# Side-chain substitutions in a minibinder against a Kutzneria ketosteroid isomerase-like protein

The target is a ketosteroid isomerase-like protein from Kutzneria.

Target sequence: MSPEEIIRDRVRAVAEKDAAALAAPHSADVVLYDVLGPLHAEGRDAEKERVRSWLDGYDGPIDYKIAELTVVTGEDIAFAHYLAHLAGTLRSGGVVDMWTRATVGFQRREGRWEITHEHNSAPLPM

Starting binder: MTLEEYRQLVDRLAAQQAAKEAGDPENFDPQALKDLTLVAITAVQEAYRTGAVADPEVRATTERAKRVLHRVLYGQ

Computed backbone of the complex, before any changes:
Amino acid sequence: MSPEEIIRDRVRAVAEKDAAALAAPHSADVVLYDVLGPLHAEGRDAEKERVRSWLDGYDGPIDYKIAELTVVTGEDIAFAHYLAHLAGTLRSGGVVDMWTRATVGFQRREGRWEITHEHNSAPLPM
Amino acid sequence: MTLEEYRQLVDRLAAQQAAKEAGDPENFDPQALKDLTLVAITAVQEAYRTGAVADPEVRATTERAKRVLHRVLYGQ
Repeated sequence: MSPEEIIRDRVRAVAEKDAAALAAPHSADVVLYDVLGPLHAEGRDAEKERVRSWLDGYDGPIDYKIAELTVVTGEDIAFAHYLAHLAGTLRSGGVVDMWTRATVGFQRREGRWEITHEHNSAPLPM
Repeated sequence: MTLEEYRQLVDRLAAQQAAKEAGDPENFDPQALKDLTLVAITAVQEAYRTGAVADPEVRATTERAKRVLHRVLYGQ
């Protein structure tokens, strides 16, 4: 899959709560900076657990939409940035309906694109 | 969400963050803090997007929410 195809498949994978598909593109050495949680996380197993826990926190479907996607692709390195809108109801009853920003770094290894870095943030407007 | 509900949300978020900072395991629930944070981010973004911050009481609650969220996200 190309970097763009990897990112766009997130819409389907979140809608289906497919944790395996969401973690599959991440490399064994991925470095993760997320909105919530520890200062950083590392490794594909950390990403699998993070995503599974996140998906399981929702009662019912999660609507995930990508906006303003830009992908810059070189021969063996790529990066993407986009806005993600996510909406759903938590098992605790709270409503989530928020925007985040994502930056995703890719490396092509053994002919395959992998995610080696991901940074998510949530803006708080002025 | 009503203004009263918004204030209660921020109160619950602040209480969870304070319990975490105090090292109080009896009153701190990590999952509740995580959930309340997502709901509070939603509320803050909505208050600006809809223009509800034109109301001084909504603006004051939103500014308080942002201060608590800063502590949650950055630990200070």

All the structures and binding effects here are calculated, and only experiments could confirm them.

## Trial 1: Leu38Ala/Gln45Asn/Leu69His

We begin on the binder's second helix, where Leu38 rests against the target's Leu36 and Val96, and Gln45 lies against Met98 and Trp99, hydrogen bonding to the Trp99 and Pro123 backbones. On the third helix, Leu69 touches the target's Leu124.

The variant comes out behind the starting design in the prediction. His69 still meets Leu124, but Ala38 keeps only Val96, and Asn45 merely grazes Pro125. The shorter side chains probably cannot reach their former partners.

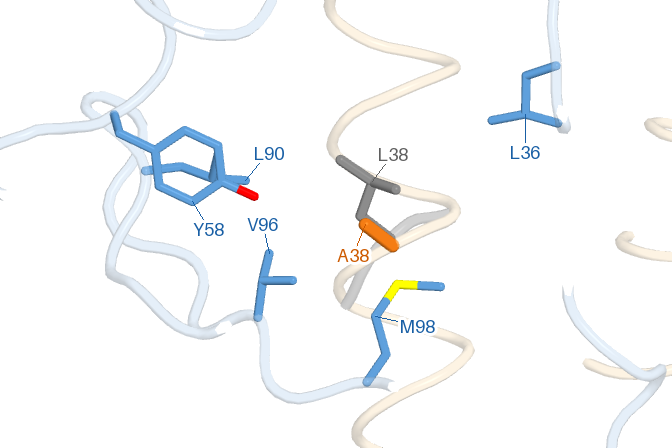
Leu38Ala near the target's Leu36, Val96 and Met98, with the old side chain gray, the new one orange and target residues blue. These views use one predicted model apiece and draw its polar contacts as dashes; the text counts only contacts that most of the models share.

## Trial 2: Asp35Ala/Thr42Arg/Leu69Met

The binder's Asp35 touches the target's Leu90 and hydrogen bonds to Ser92. Thr42 sits against a target strand at Val96 and Asp97, bonding to the Asp97 backbone, while Leu69 meets Leu124.

The calculation strongly disfavors this set and finds no reliable binding arrangement. Alanine cannot make the Ser92 bond, and arginine may be too long to fit against the strand.

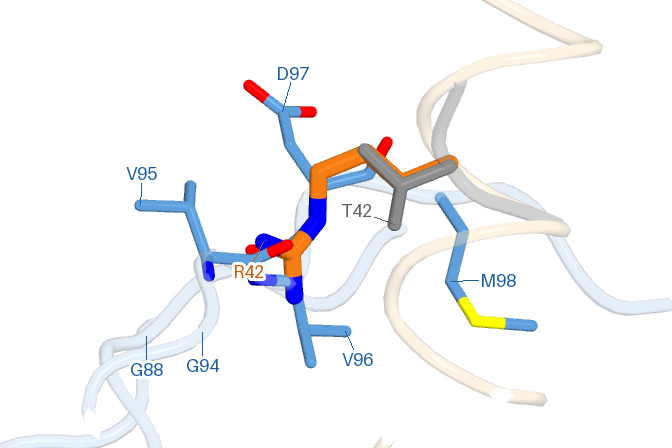
Thr42Arg, overlaid on the earlier design's pose, beside the target's Val96, Asp97 and Met98.

## Trial 3: Gln45Trp/Lys66Ile/Leu69Trp

These binder positions face the target's C-terminal loop. Gln45 bonds to the Pro123 and Trp99 backbones, Lys66 bonds to the Pro125 backbone, and Leu69 touches Leu124.

The modelled interface deteriorates. Both tryptophans lie against the loop, and Trp45 keeps the Pro123 bond, but Ile66 touches Pro125 without bonding. The binder's Ile41 and Val44 also lose Leu124, so the added packing may not repay these losses.

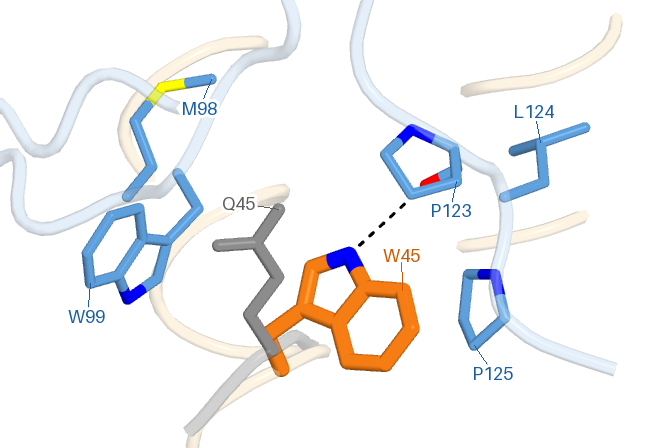
Gln45Trp with the target's Met98, Trp99 and Pro123 to Pro125.

## Trial 4: Thr42Leu/Tyr48Gly/Lys66Leu

Thr42 and Lys66 bond to the target's backbone at Asp97 and Pro125 respectively, and the binder's Tyr48 covers Pro125 and Met126.

This combination falls far behind in the prediction, with no dependable placement on the target. Leucine side chains cannot hydrogen bond, and glycine removes a ring while tending to loosen helices. Any of these could be responsible.

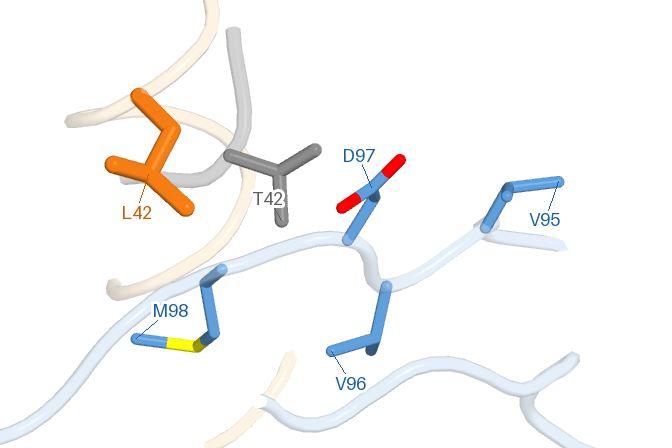
Thr42Leu beside the target's Val95 to Met98.

## Trial 5: Val39Ala/Thr42Ser

The binder's Val39 rests on the target's Gly94, one helical turn from Thr42 and its bond to Asp97.

Modest as the substitutions look, the calculation heavily disfavors them and cannot place the binder with confidence. Serine retains a hydroxyl, but glycine has no side chain to offer, so alanine may be too short to reach Gly94.

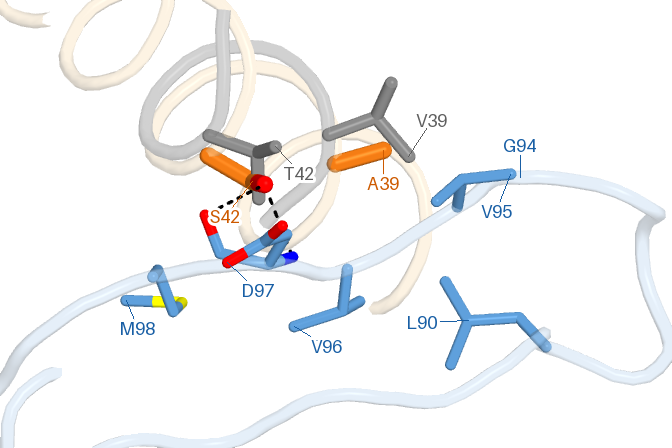
Val39Ala/Thr42Ser near the target's Gly94, Val96 and Asp97.

## Trial 6: Thr37Ile/Leu38Ile

Both binder residues touch the target's Leu36, and Leu38 also reaches Val96.

The modelled interface deteriorates sharply. Yet the isoleucines keep those contacts, and Ile38 adds Met98. Farther away, the binder's Tyr48 loses Met126 and Leu73 loses Val35. The helices may have shifted, but the contacts do not explain so large a drop.

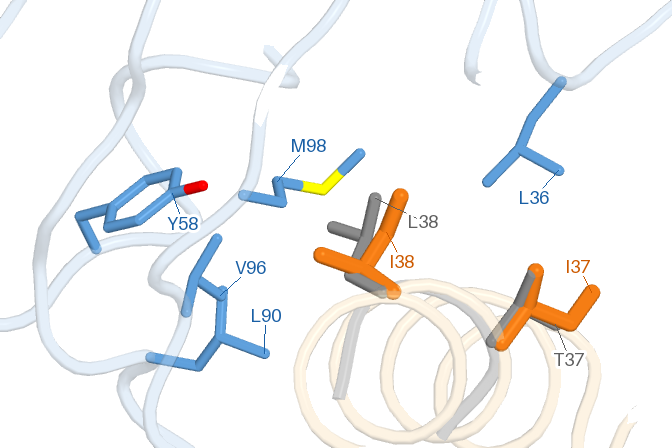
Thr37Ile/Leu38Ile with the target's Leu36, Val96 and Met98.

## Trial 7: Ile41Leu/Thr42Ser

The binder's Ile41 nestles against the target's Met98, Ala122 and Leu124. Next door, Thr42 holds Val96 and Asp97.

This pair comes out ahead in the prediction and becomes the running best. Ser42 keeps threonine's contacts, including the backbone bond, while Leu41 retains only Met98. The binder's Val44 moves from Leu124 to Pro125, and Gln45 loses its Pro123 bond. These contacts do not readily explain the gain. Serine's acceptability here does suggest that Val39Ala was the problem in trial 5.

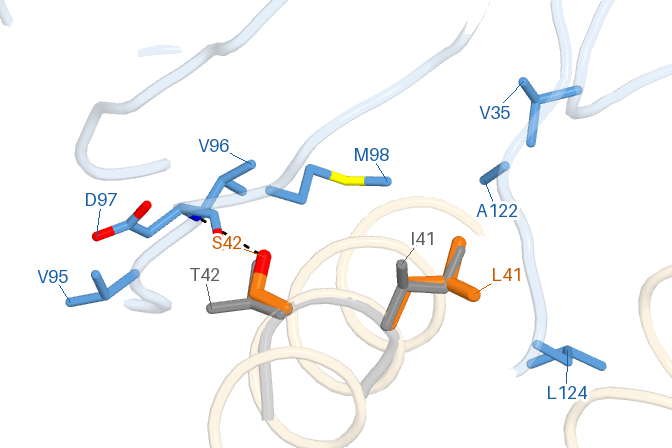
Ile41Leu/Thr42Ser among the target's Val96, Asp97, Met98, Ala122 and Leu124.

## Trial 8: Ser42Leu/Lys66Glu/His70Ile

We now build on Ile41Leu/Thr42Ser. Ser42 bonds to the target's Asp97 backbone, Lys66 bonds to the Pro125 backbone, and the binder's His70 just brushes Leu124.

The variant is strongly disfavored by the calculation, and its position on the target is uncertain. Leucine lacks the hydroxyl, and glutamate, unlike lysine, cannot normally donate a hydrogen bond to a carbonyl, so both attachments are probably lost.

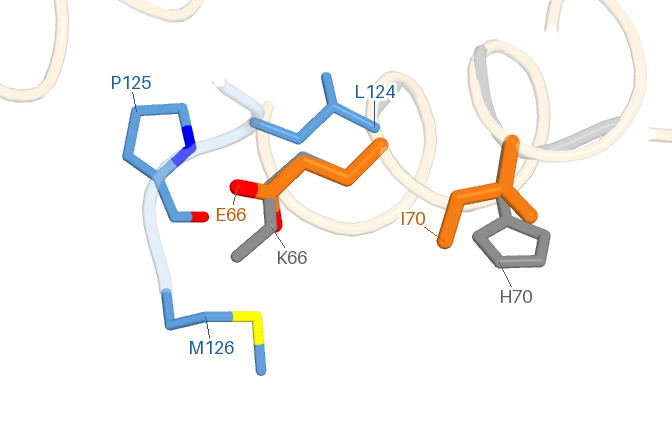
Lys66Glu/His70Ile, overlaid on the earlier design's pose, near the target's Leu124, Pro125 and Met126.

## Trial 9: Leu41Ile/Lys66Ser

The binder's Leu41 touches the target's Met98, and Lys66 reaches the Pro125 backbone.

In the prediction, the pair lands behind the running best. Ile41 recovers Ala122 and Leu124, but Ser66 hardly meets Pro125, and the binder's Val44 loses that proline too. Serine is probably too short to stand in for lysine.

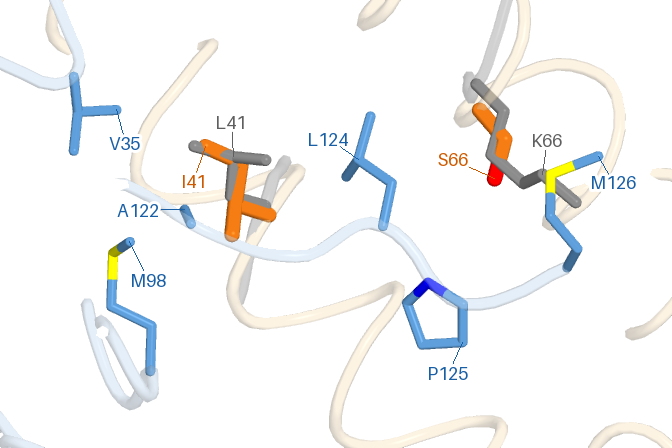
Leu41Ile/Lys66Ser with the target's Met98, Ala122, Leu124 and Pro125.

## Trial 10: Val39Phe/Leu73Val

Val39 sits on the target's Gly94, while the binder's Leu73 now touches Leu124.

The calculation puts this variant far behind and yields no trustworthy complex. A phenyl ring may be too bulky so close to the target's backbone, although shortening Leu73 could also contribute.

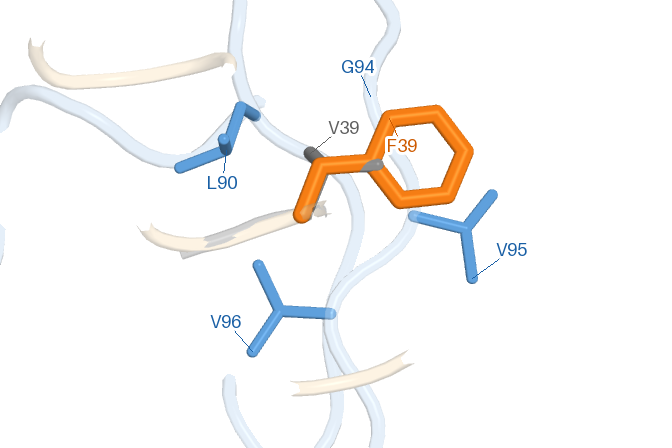
Val39Phe near the target's Leu90, Gly94 and Val96.

## Trial 11: Thr2Ser/Val39Glu/Leu41Met

Thr2, in a binder loop, has no lasting contact with the target. Val39 meets the target's Gly94, and Leu41 meets Met98.

Here the modelled interface deteriorates greatly, though Glu39 and Met41 keep the same partners and Ser2 stays clear. The contacts give no explanation, but partly burying a charge against Gly94 could be costly.

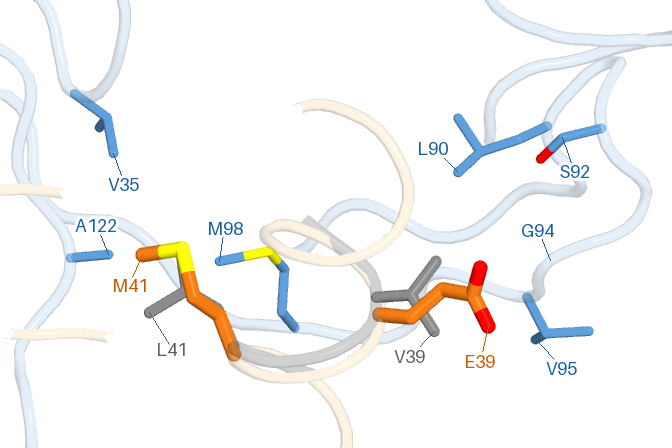
Val39Glu/Leu41Met beside the target's Gly94 and Met98.

## Trial 12: Leu41Thr/Leu69Phe/Leu73Val

All of these binder leucines make hydrophobic contacts, Leu41 with the target's Met98 and the others with Leu124.

The calculation disfavors the set. Thr41 and Phe69 keep their partners, but Val73 no longer holds the target, and the binder's Val44 loses Pro125. Thinner packing along the loop is a plausible cause.

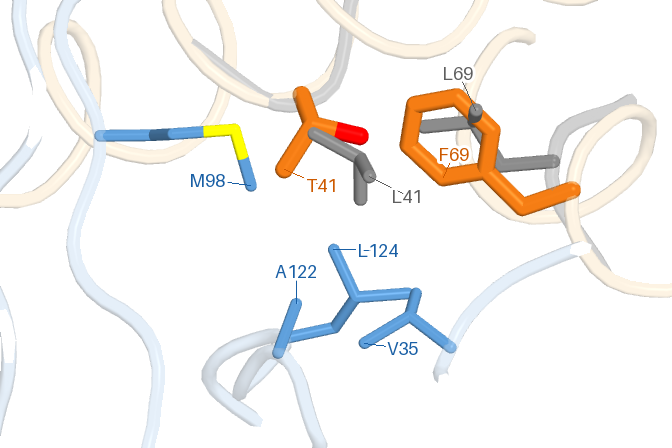
Leu41Thr/Leu69Phe with the target's Met98, Ala122 and Leu124.

## Trial 13: Ser42Trp/Lys66Phe

We return to the binder's Ser42 and Lys66, which bond to the target's backbone at Asp97 and Pro125.

With aromatic rings at both, the design comes out far behind in the prediction, without a convincing bound arrangement. Tryptophan probably cannot fit where serine sat, and phenylalanine cannot replace lysine's bond.

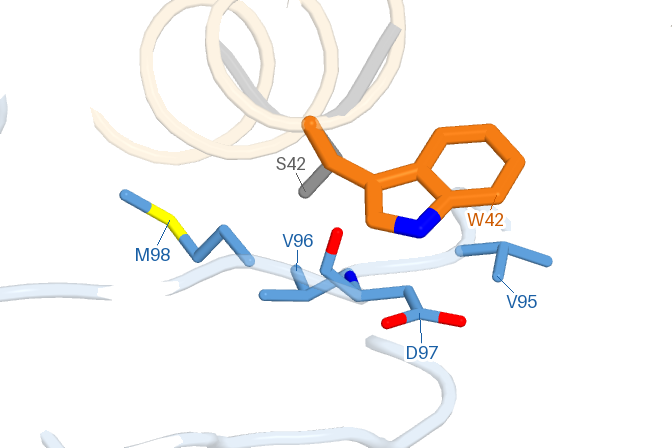
Ser42Trp, overlaid on the earlier design's pose, beside the target's Val95 to Met98.

## Trial 14: Lys34Arg/Leu41Ile/Gln45Trp

The binder's Lys34 only skims the target's Leu36 and Ser53. Leu41 and Gln45 both touch Met98, and Gln45 bonds to the Trp99 backbone.

The modelled interface improves, making this the running best. Arg34 lies against Leu36 and hydrogen bonds to the side chain and backbone of Ser53. Trp45 spreads across Pro123, Leu124 and Pro125, bonding to the Pro123 backbone, while Ile41 keeps Met98. Arginine's branched polar tip and tryptophan's flat, proline-friendly ring could both help. Unlike in trial 3, Trp45 is accompanied by Lys66 and Leu69.

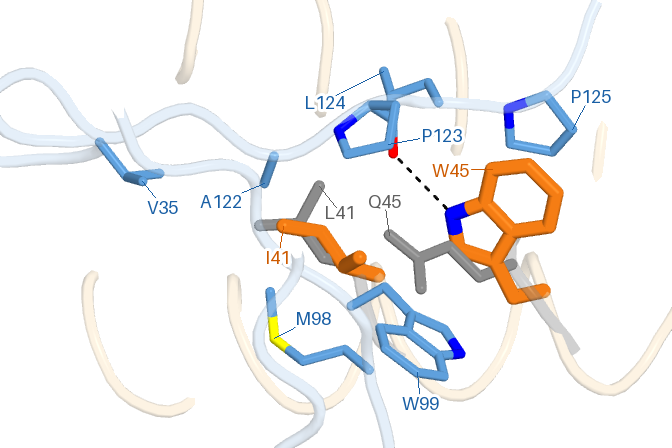
Leu41Ile/Gln45Trp with the target's Met98 and Pro123 to Pro125.

## Trial 15: Arg34Ile/Ser42Thr/Trp45Gln

Our reference now carries Arg34, Ile41, Ser42 and Trp45. Arg34 bonds to the target's Ser53, Ser42 to Asp97, and Trp45 covers Pro123 to Pro125.

This variant is heavily disfavored by the calculation. Thr42 keeps serine's contacts and Gln45 bonds to the Trp99 and Pro123 backbones, but Ile34 only brushes Leu36. Losing the Ser53 bonds along with the ring's packing probably accounts for much of the drop.

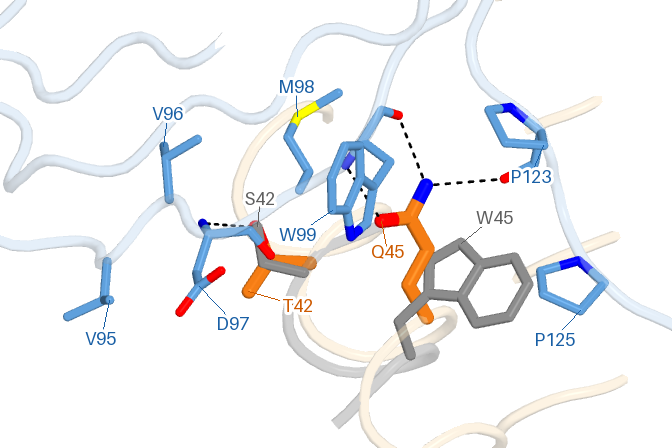
Ser42Thr/Trp45Gln near the target's Asp97, Trp99, Pro123 and Pro125.

## Trial 16: Leu38Ala/Val72Ala

The binder's Leu38 now touches the target's Val96 and Met98, while Val72 makes only glancing contact with Leu36.

The prediction is essentially level, and the running best stays. Ala38 keeps Val96 but loses Met98, and Ala72 remains marginal. Neither larger side chain seems essential in this design.

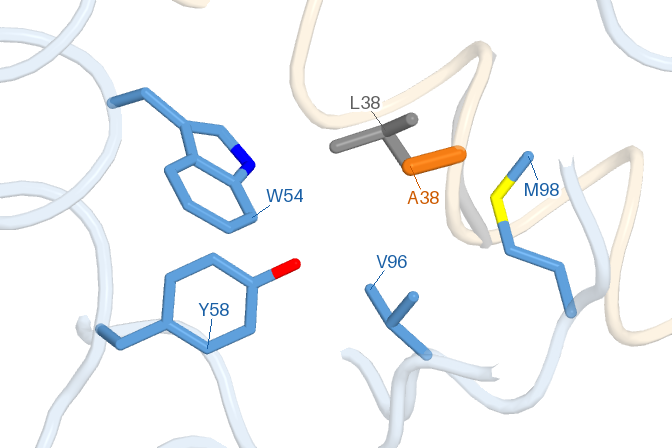
Leu38Ala with the target's Trp54, Tyr58, Val96 and Met98.

## Trial 17: Leu38Ala/Lys66Ser

Leu38 again starts against the target's Val96 and Met98. The binder's Lys66 now lies along Pro125 and bonds to the Pro125 and Met126 backbones.

This pairing comes out behind in the prediction. Ala38 keeps Val96, but Ser66 loses the bonds and only grazes Leu124. Since Leu38Ala was tolerated in trial 16, the missing lysine is the likely cause.

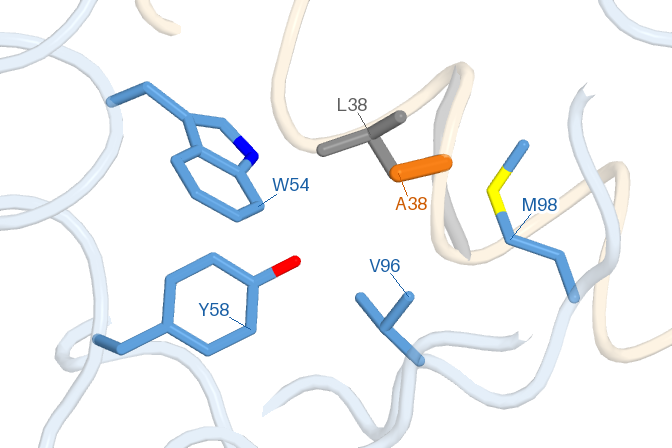
Leu38Ala near the target's Val96 and Met98.

## Trial 18: Gln31Ser/Tyr48Val

The binder's Gln31 lightly touches the target's Ser53, and Tyr48 rests on Pro125.

The calculation shows no clear preference, so neither substitution is carried forward. Ser31 makes no stable contact, while Val48 still reaches Pro125. A smaller hydrophobic group apparently suffices there.

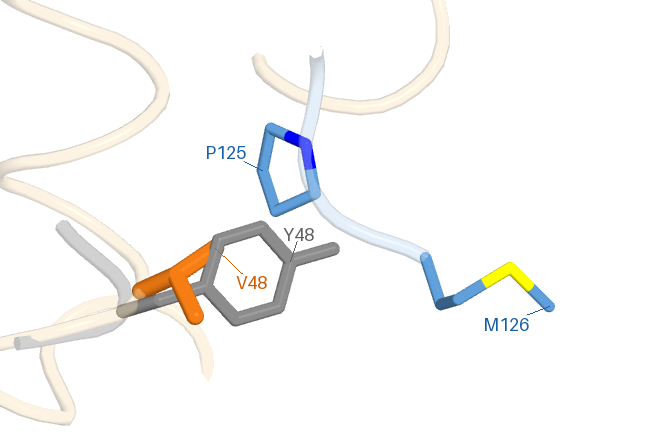
Tyr48Val beside the target's Pro125 and Met126.

## Trial 19: Ala43Val/Trp45Gln

The binder's Ala43 has no persistent partner on the target, whereas Trp45 covers the target's Pro123, Leu124 and Pro125.

The modelled interface deteriorates. Val43 also stays clear, and Gln45 touches Met98 and bonds to the Trp99 and Pro123 backbones. The binder's Val44 loses Pro125 as well. This suggests that tryptophan's packing is worth more than glutamine's bonding, though valine could affect the helix itself.

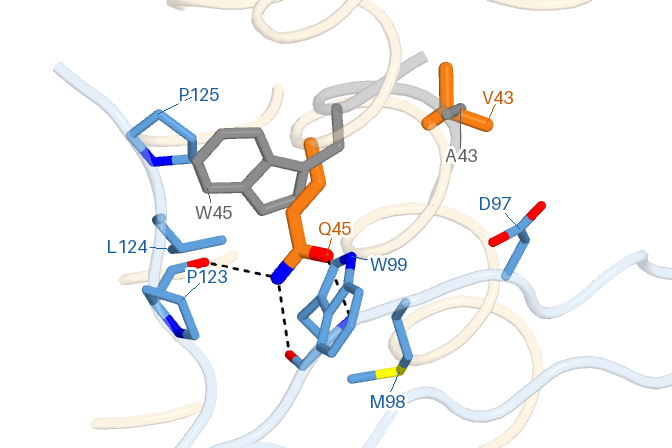
Ala43Val/Trp45Gln near the target's Met98, Trp99, Pro123 and Pro125.

## What this target wants from a binder

The best design overall comes from trial 14. It differs from the start by Lys34Arg/Thr42Ser/Gln45Trp and comes out far ahead of it in the prediction, with a confidently modelled interface.

Final binder: MTLEEYRQLVDRLAAQQAAKEAGDPENFDPQALRDLTLVAISAVWEAYRTGAVADPEVRATTERAKRVLHRVLYGQ

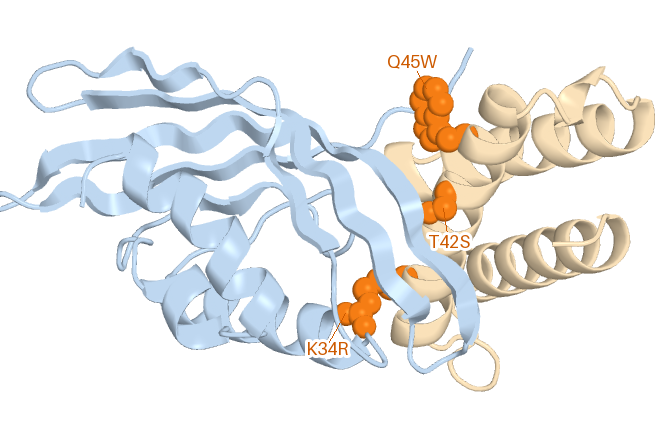
The whole final complex, with the target pale blue, the binder pale orange and side chains that differ from the start as orange spheres.

The predictions favor a helix laid along the target's strand from Gly94 to Met98. That calls for a compact hydrophobic valine at binder position 39, isoleucine or leucine at 41, and a small hydroxyl side chain at 42 to bond to the Asp97 backbone. At one end, the binder's Arg34 reaches the target's Ser53, and Asp35 bonds to Ser92.

At the target's C-terminal loop, the predictions favor the binder's Trp45 across Pro123 to Pro125, a long hydrogen-bond donor in Lys66, and leucines at 69 and 73 against Leu124. Smaller side chains appear tolerable at binder positions 31, 38, 48 and 72.

The calculations argue against bulk at 42, against shrinking, enlarging or charging Val39, against paired isoleucines at 37 and 38, and against giving up Lys66. Because every trial combines substitutions, these preferences for individual positions remain inferences.